# Nanobody variants against ADP-ribosyl-(dinitrogen reductase) hydrolase

The target is ADP-ribosyl-(dinitrogen reductase) hydrolase from Pseudomonadota.

Target sequence: MALVISTKIMAKLKDKHCVTKTEVLQCFSNINGEFLIDSREEHQTDPPSQWFIAETDQGRKLKVVFVFKDGDFFLKTAYPANSTEISIYKNKAQ

Starting nanobody, numbered sequentially along the chain: QVQLQESGGGLVQPGGSLRLSCAASGFLVGFTKVNWVRQAPEKGLEWVSAIDGLGGDTYYKDSVKGRFTVSRDNAKNTLYLQMNSLKPEDAAQYYCAKKQRERGENRYYRGQGTQVTVSS

Structure prediction before any mutation:
């Protein structure tokens, strides 16, 4: 069971979102809720994308989006969550 | 709620071995960095080892490296600390612990601990 981040995704996290792999791992460690399936895209992917919101150890609230496949977590993106996303996660997964 | 319960401590002679267990509930050990820490009488808490979530990289205090091995079983939601070549200096109450970041604060969870005694 590993977190897999492609070279392309790693560059996007760094250049676009200023998010590190360490911060993503911290979010998995700090999760307080369930993973949610993206219902808008559920029928478009197999396996479906899932997401959650958690804090890094430094207090950044990140939305983390991944696909679970073959026992591993394949990161799709991670970025600072907005207030709407935080509210949705709190209501549906917490 | 987050709960941790340590077990497997006991009395061993120097050079002996013990395997400690840390049963977790309220979180998944496979996603979470978990630490082993210990406390001898009249001393502070001392960090011993850790295992990262997902990838499972392991880390050890220099004085235990090569003698202790941390591992986990995700299906049982349990961590282990295999302690070999035990020394009198290893005698302590052992805890597994996790840091949780919540609402702008770091919270620390641990169990009641398990006692390791090393005597000739």
């Amino acid at each position: 069971m590993a977190l897999v981040i492609s070279t392309k995704i790693m560059a996007k996290l760094k250049d676009k979102h200023c998010v590190t792999k360490t911060e993503v791992l911290q979010c998995f460690s700090n999760i307080n809720g369930e993973f949610l399936i993206d219902s808008r895209e559920e029928h478009q992917t197999d396996p479906p994308s899932q997401w959650f919101i958690a804090e890094t150890d430094q207090g950044r609230k990140l939305k983390v989006v991944f696909v679970f496949k073959d026992g591993d977590f394949f990161l799709k993106t991670a970025y600072p969550a907005n207030s709407t996303e935080i509210s949705i996660y709190k209501n549906k997964a917490q | 709620q987050v709960q941790l319960q340590e077990s497997g401590g006991g009395l061993v002679q120097p050079g002996g071995s013990l395997r400690l267990s840390c049963a977790a509930s309220g979180f998944l050990v496979g996603f979470t960095k978990v630490n082993w820490v210990r406390q001898a009488p009249e001393k502070g808490l001392e960090w011993v080892s850790a295992i990262d979530g997902l990838g499972g990289d392991t880390y050890y205090k220099d004085s235990v490296k090569g003698r202790f091995t941390v591992s986990r079983d995700n299906a049982k939601n349990t961590l282990y600390l295999q302690m070999n070549s035990l020394k009198p200096e290893d005698a302590a109450q052992y805890y597994c612990a996790k840091k949780q970041r919540e609402r702008g604060e770091n919270r620390y969870y641990r169990g009641q601990g398990t006692q390791v005694t090393v005597s000739s």

Nothing here is measured in a lab: a model predicts each structure, and its rating of the interface decides each outcome.

## Across the three CDR loops

What does R to G at position 101 do to the binder? R101 lies in CDR3, and its contacts are unknown because the model cannot place the starting design reliably. The variant is predicted to bind worse. Its placement is uncertain too, so no contact explains the drop, and the starting design remains the current lead.

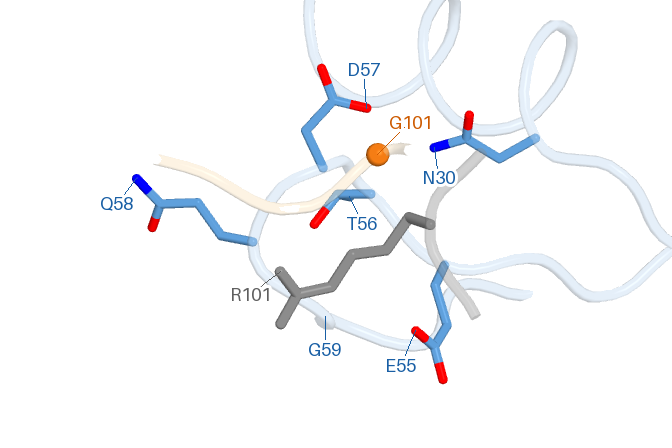
R to G at position 101, with the old side chain gray, the new residue orange, and target N30, E55 and D57 among those in blue. Dashes in these pictures mark polar contacts in a single prediction; the text follows the consensus of the predictions, so the two can differ.

What about F to G at position 31 with L to I at position 54? These residues sit in CDR1 and CDR2, with no dependable partners to assign. The pair is inferior by the score. The binding mode stays unresolved, and the effects of removing a ring and moving a branch cannot be separated.

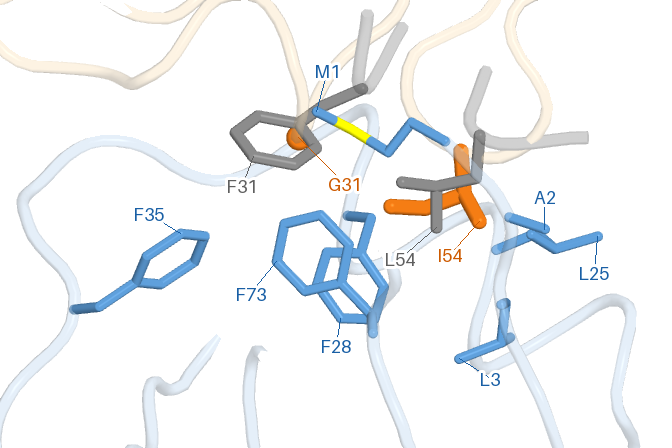
F to G at position 31 and L to I at position 54, with target residues including M1, L25, F28 and F73.

How does F to R at position 31 fare alongside K to V at position 99? What F31 in CDR1 and K99 in CDR3 touch is unknown. This variant is less likely to bind, by the model. One loop gains a positive charge as the other loses one, but no trustworthy structure shows which matters.

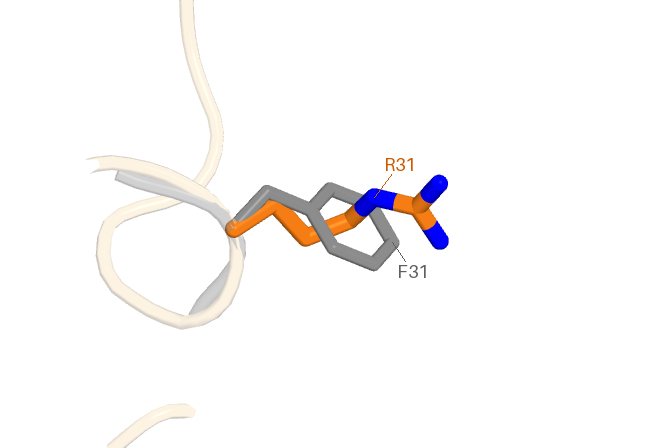
F to R at position 31, with the old binder laid onto the new pose and no target residue near enough to draw.

What follows from T to Y at position 32 and G to Y at position 104? Both original residues, in CDR1 and CDR3, are small and have no established contacts. The combination is computed to be unfavorable. Added bulk could be the cause, though the model again settles on no placement.

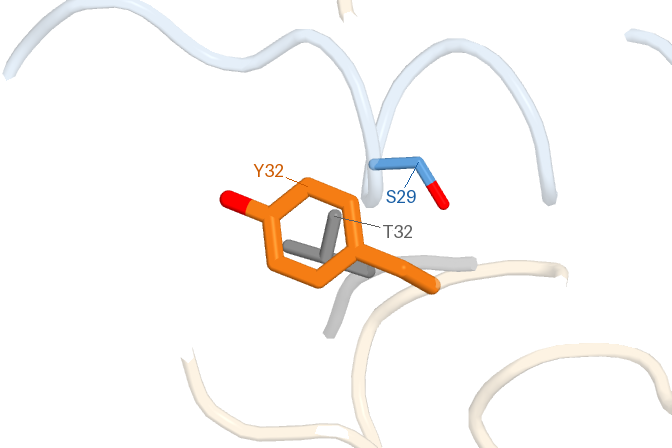
T to Y at position 32, beside target S29.

And if T to Y at position 32 is paired with R to Y at position 101? The partners of T32 and R101 are still undefined. This version is also predicted to bind worse than the start. Neither tyrosine can be located with confidence, leaving the cause open.

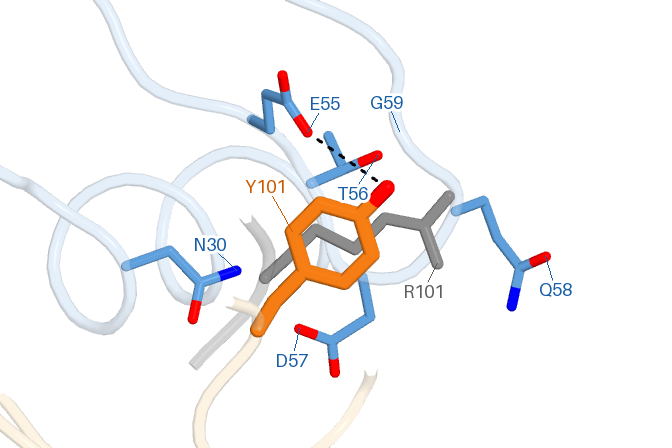
R to Y at position 101, with target N30 and the stretch from E55 to G59.

What comes of T to S at position 32 with R to D at position 103? Neither T32 in CDR1 nor R103 in CDR3 has a known partner. The pair is predicted to bind far better and becomes the current lead.

The binder now has a defined pose, in which S32 grazes target S29 and the backbone of D103 hydrogen-bonds to target E55. Aspartate and glutamate are both negative, so charge attraction between them cannot be the reason. Neither mutation is tried alone, and the credit belongs to the pair.

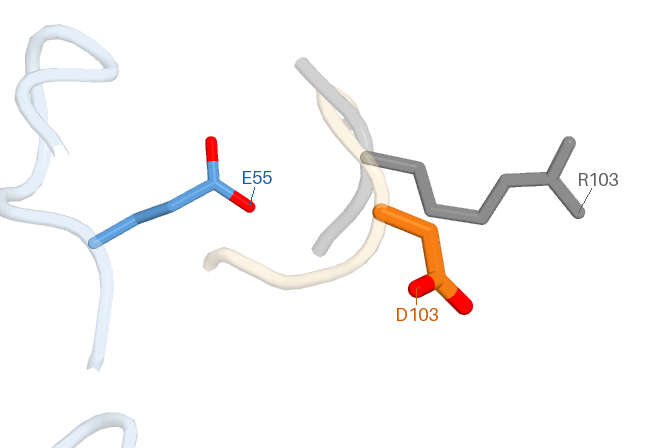
R to D at position 103, beside target E55.

## CDR3 and the target's acidic residues

What happens with R to L at position 101? In the current lead, R101 forms a salt bridge with target E55, rests against target N30, E55 and D57, and hydrogen-bonds to N30 through its backbone. Leucine is inferior by the score.

L101 keeps the backbone bond and the D57 contact, but the salt bridge is gone. The pose shifts, bringing binder V2 and G26 to target N32 and G33 while binder F31 loses target S29 and F35. A positive side chain probably suits this acidic patch, which also fits the earlier glycine and tyrosine results.

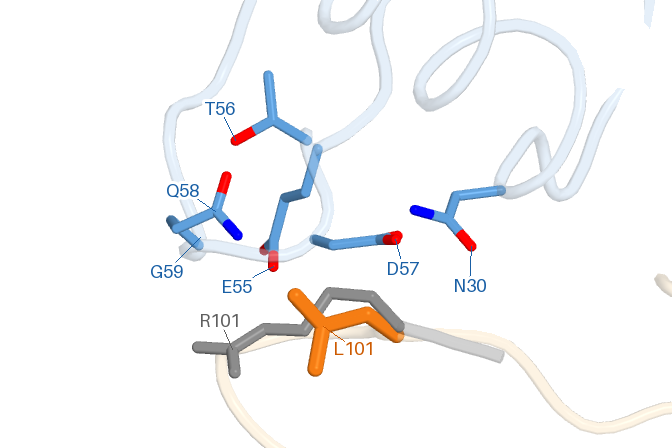
R to L at position 101, with target residues including N30, E55 and D57.

## CDR1 and its neighbors on the target

How does the model respond to F to P at position 31? F31 nestles among target M1, F28, F35 and F73, and shares a backbone hydrogen bond with target S29. Proline makes the design less likely to bind, by the model.

P31 retains that bond but packs only against F28. New contacts from binder N74 and Q100 apparently do not compensate. The hydrophobic cluster seems to need a large nonpolar side chain, consistent with the rounds that included glycine or arginine here.

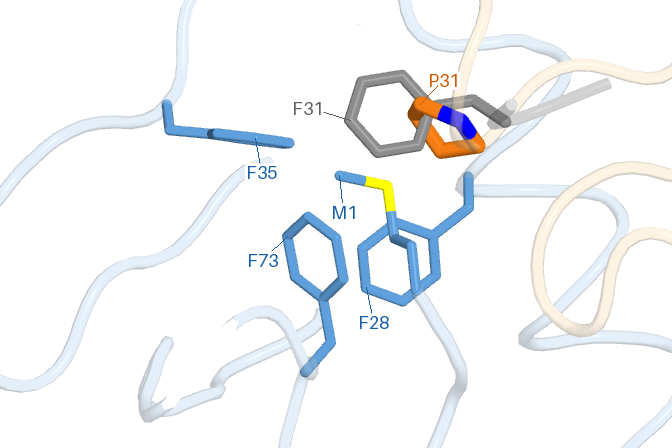
F to P at position 31, with target M1, F28, F35 and F73.

What is the effect of S to L at position 32? S32 makes only glancing contact with target S29. The mutation is computed to be unfavorable. L32 does pack against S29, and binder L54 gains a backbone bond with target L3, but binder F31 loses its backbone bond to S29. A bulky residue may displace the loop, a reading that also fits the tyrosine variants.

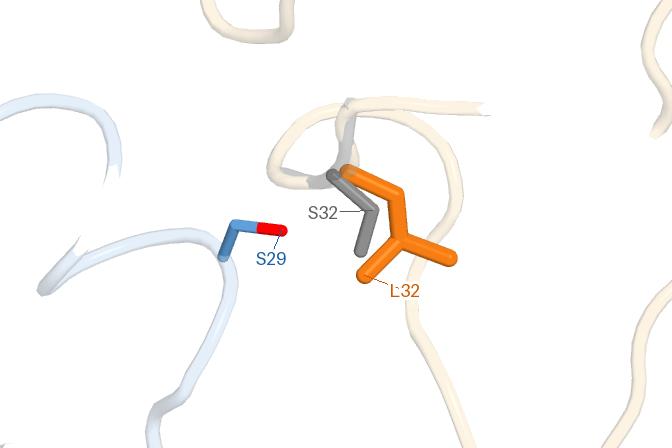
S to L at position 32, next to target S29.

Where does G to V at position 30 leave the design? G30, which has no side chain, just brushes target M1. The valine variant is superior by the score and is carried forward as the current lead. V30 lies against M1, while binder F31 gives up its own contact with that residue. Valine probably offers the methionine a nonpolar surface that glycine cannot.

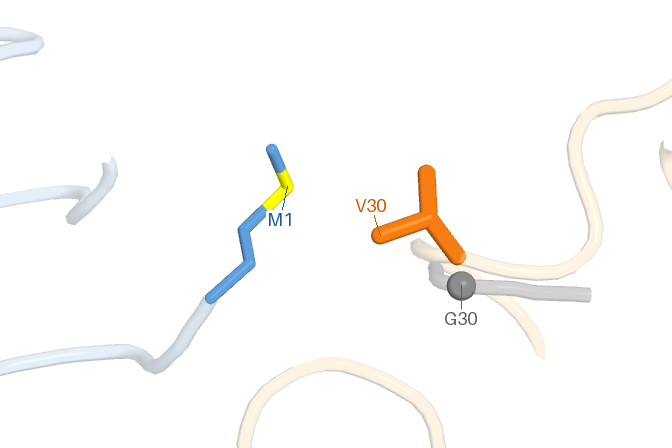
G to V at position 30, next to target M1.

## Around target N30 to F35

What does Q to Y at position 100 bring? In CDR3, Q100 leans on target N30 and hydrogen-bonds to its backbone. The variant is predicted to bind far worse.

Y100 lies against target N32 instead. Binder R101 gains hydrogen bonds, but CDR2 loses contacts with target M1 and A2. The likely reason is that a slim amide can donate a hydrogen bond to the target's backbone where a large, rigid ring fits poorly.

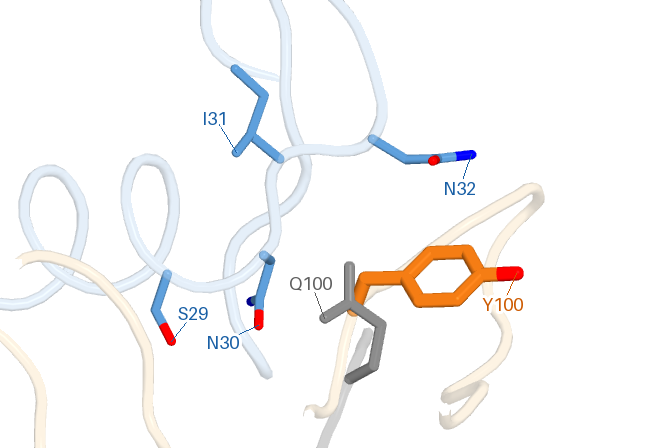
Q to Y at position 100, with target S29, N30, I31 and N32.

How about F to R at position 31 together with E to K at position 102? F31 contacts target F28, F35 and F73 and bonds to the backbone of target S29, while E102 in CDR3 scarcely reaches target E55. The pair is computed to be strongly unfavorable.

R31 keeps the backbone bond but, of those rings, touches only F35, and K102 meets target N32. Placing a charge in an aromatic cluster is a plausible cost, although the lysine may contribute.

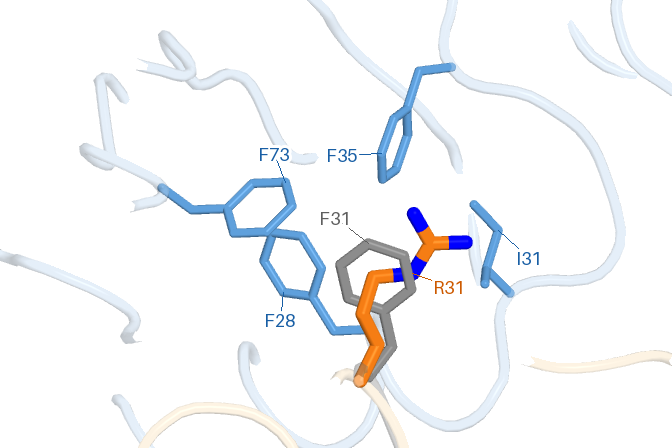
F to R at position 31, with target F28, I31, F35 and F73.

## CDR2 and the target's N-terminus

What results from L to E at position 54? L54 in CDR2 sits against a nonpolar surface formed by target M1, A2, L3, F28 and F73. With glutamate the design is more likely to bind, by the model, and it takes over as the current lead.

E54 rests on target L25 in a shifted pose. Binder F31 loses target S29 and F35 but now reaches target A2, L3 and L25, while binder V2 and G26 hydrogen-bond to target N32 and G33. The gain may come from F31 occupying space that leucine vacates. The V2 and G26 bonds also appear with L101, so they alone do not ensure an improvement.

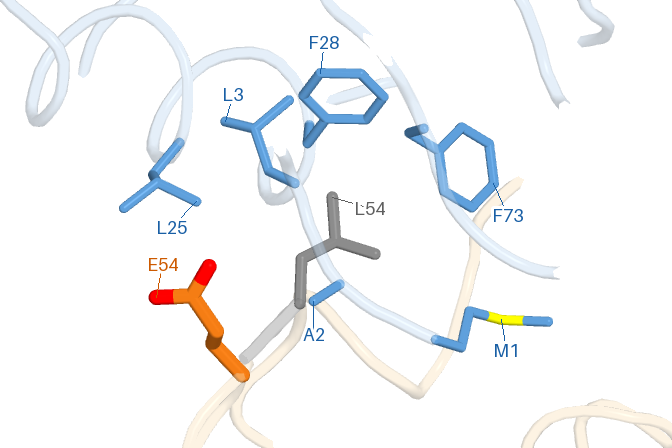
L to E at position 54, with target M1, A2, L3, L25, F28 and F73.

## CDR3's polar contacts and the aromatic patch

What changes with G to V at position 104? The backbone of G104 in CDR3 hydrogen-bonds to target E55. Valine is far inferior by the score. V104 holds no consistent contact, and binder F31 and E54 both lose target L25. Glycine probably permits a close approach or backbone shape that a branched residue cannot match.

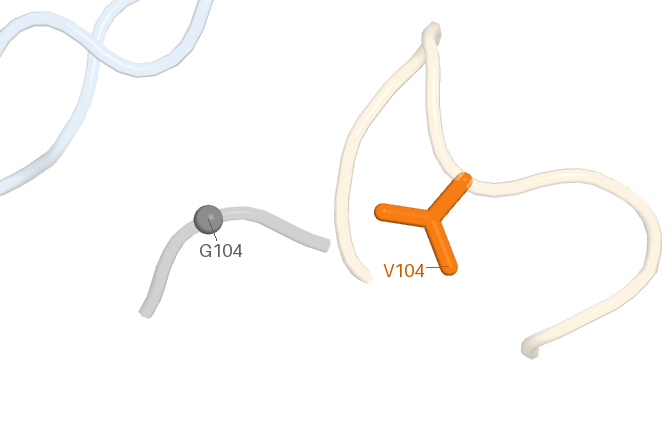
G to V at position 104, with the old binder superposed on the new pose and no target residue within drawing range.

How do L to P at position 28 and E to D at position 54 work together? L28 in CDR1 packs against target F35 and F73, and E54 against target L25. This variant is much less likely to bind, by the model.

P28 only skims target F28 and I31, and D54 hardly reaches L25. Both replacements have less reach, and proline also constrains the backbone, so either or both could be responsible.

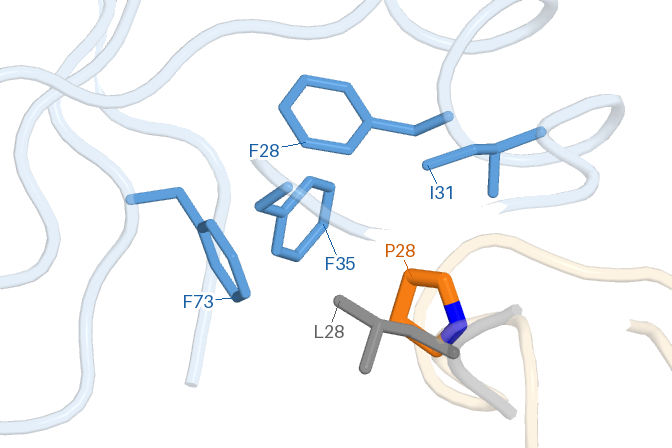
L to P at position 28, with target F28, I31, F35 and F73.

What does the model make of Y to T at position 109? At the end of CDR3, Y109 hydrogen-bonds to target N32. The threonine variant is predicted to bind far worse. T109 has no lasting contact with the target. It still carries a hydroxyl, but presumably on too short a side chain to span the gap.

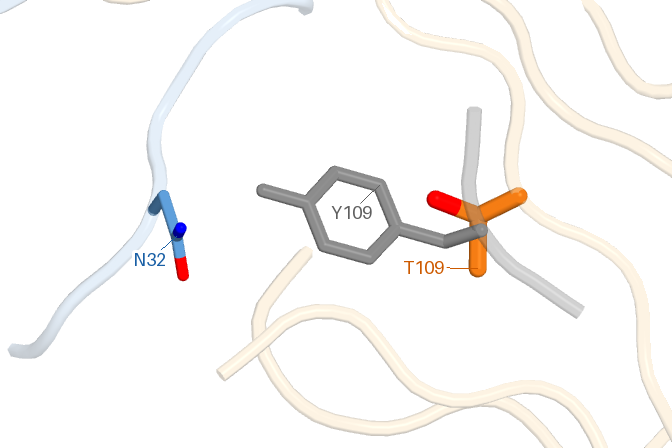
Y to T at position 109, with target N32.

What about G to Y at position 104, this time alone? G104 supplies a backbone hydrogen bond to target E55. The mutation is computed to be highly unfavorable.

Y104 merely grazes E55. Binder S32 gains a bond to the backbone of target S29, but F31 and E54 lose target L25, just as with valine. Similar losses from such different side chains suggest that this position needs glycine's small size or flexibility.

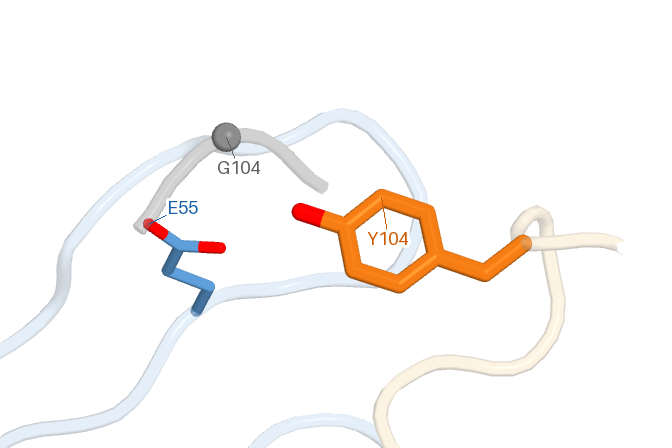
G to Y at position 104 near target E55, with the old binder laid onto the new pose.

How does Q to N at position 100 compare? Q100 rests on target N30 and hydrogen-bonds to the backbone of target N30 and I31. The variant is predicted to bind about as well, and the current lead keeps glutamine. N100 makes the same contacts. Set beside the tyrosine result, this suggests that the amide matters more than its exact reach.

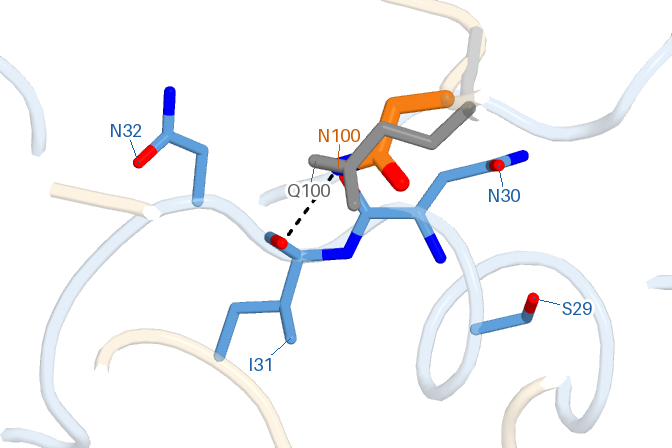
Q to N at position 100, with target S29, N30, I31 and N32.

## The whole interface

Which design ranks highest overall? It carries G to V at position 30, T to S at position 32, L to E at position 54 and R to D at position 103. It is predicted to bind far better than the start, and the model is confident of its interface.

Its sequence is: QVQLQESGGGLVQPGGSLRLSCAASGFLVVFSKVNWVRQAPEKGLEWVSAIDGEGGDTYYKDSVKGRFTVSRDNAKNTLYLQMNSLKPEDAAQYYCAKKQREDGENRYYRGQGTQVTVSS

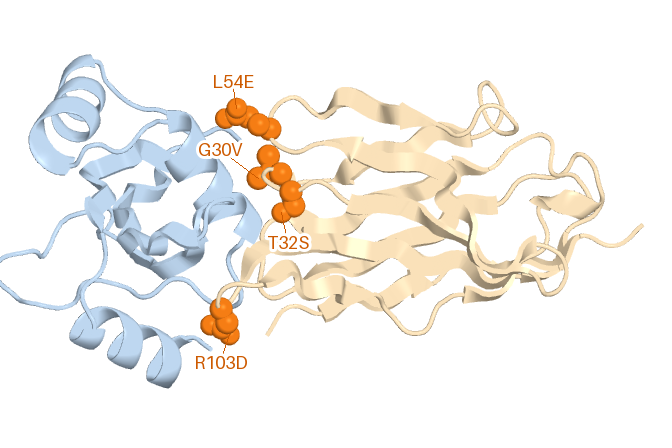
The final complex, with the target pale blue, the binder pale orange and side chains that differ from the start as orange spheres.

What does this target want from a binder? On its nonpolar face, the predictions favor hydrophobic CDR1 side chains: L28 against target F35 and F73, V30 against target M1, and an aromatic F31 among target A2, L3, L25, F28 and F73. Nearby they favor a small serine at position 32, and glutamate over leucine at position 54, possibly through its effect on the pose.

On the polar face, they favor an amide at binder position 100 for the backbone of target N30 and I31, arginine at 101 for target E55 and D57, and tyrosine at 109 to reach target N32. Binder D103 and G104 bond to E55 through their backbones, though aspartate is supported only in combination with S32.

By these predictions, the things to avoid are bulk at binder positions 32 and 104, a ring at 100, loss of the positive charge at 101, and loss of the aromatic side chain at 31 or 109. Proline at 28 combined with aspartate at 54 is also strongly disfavored.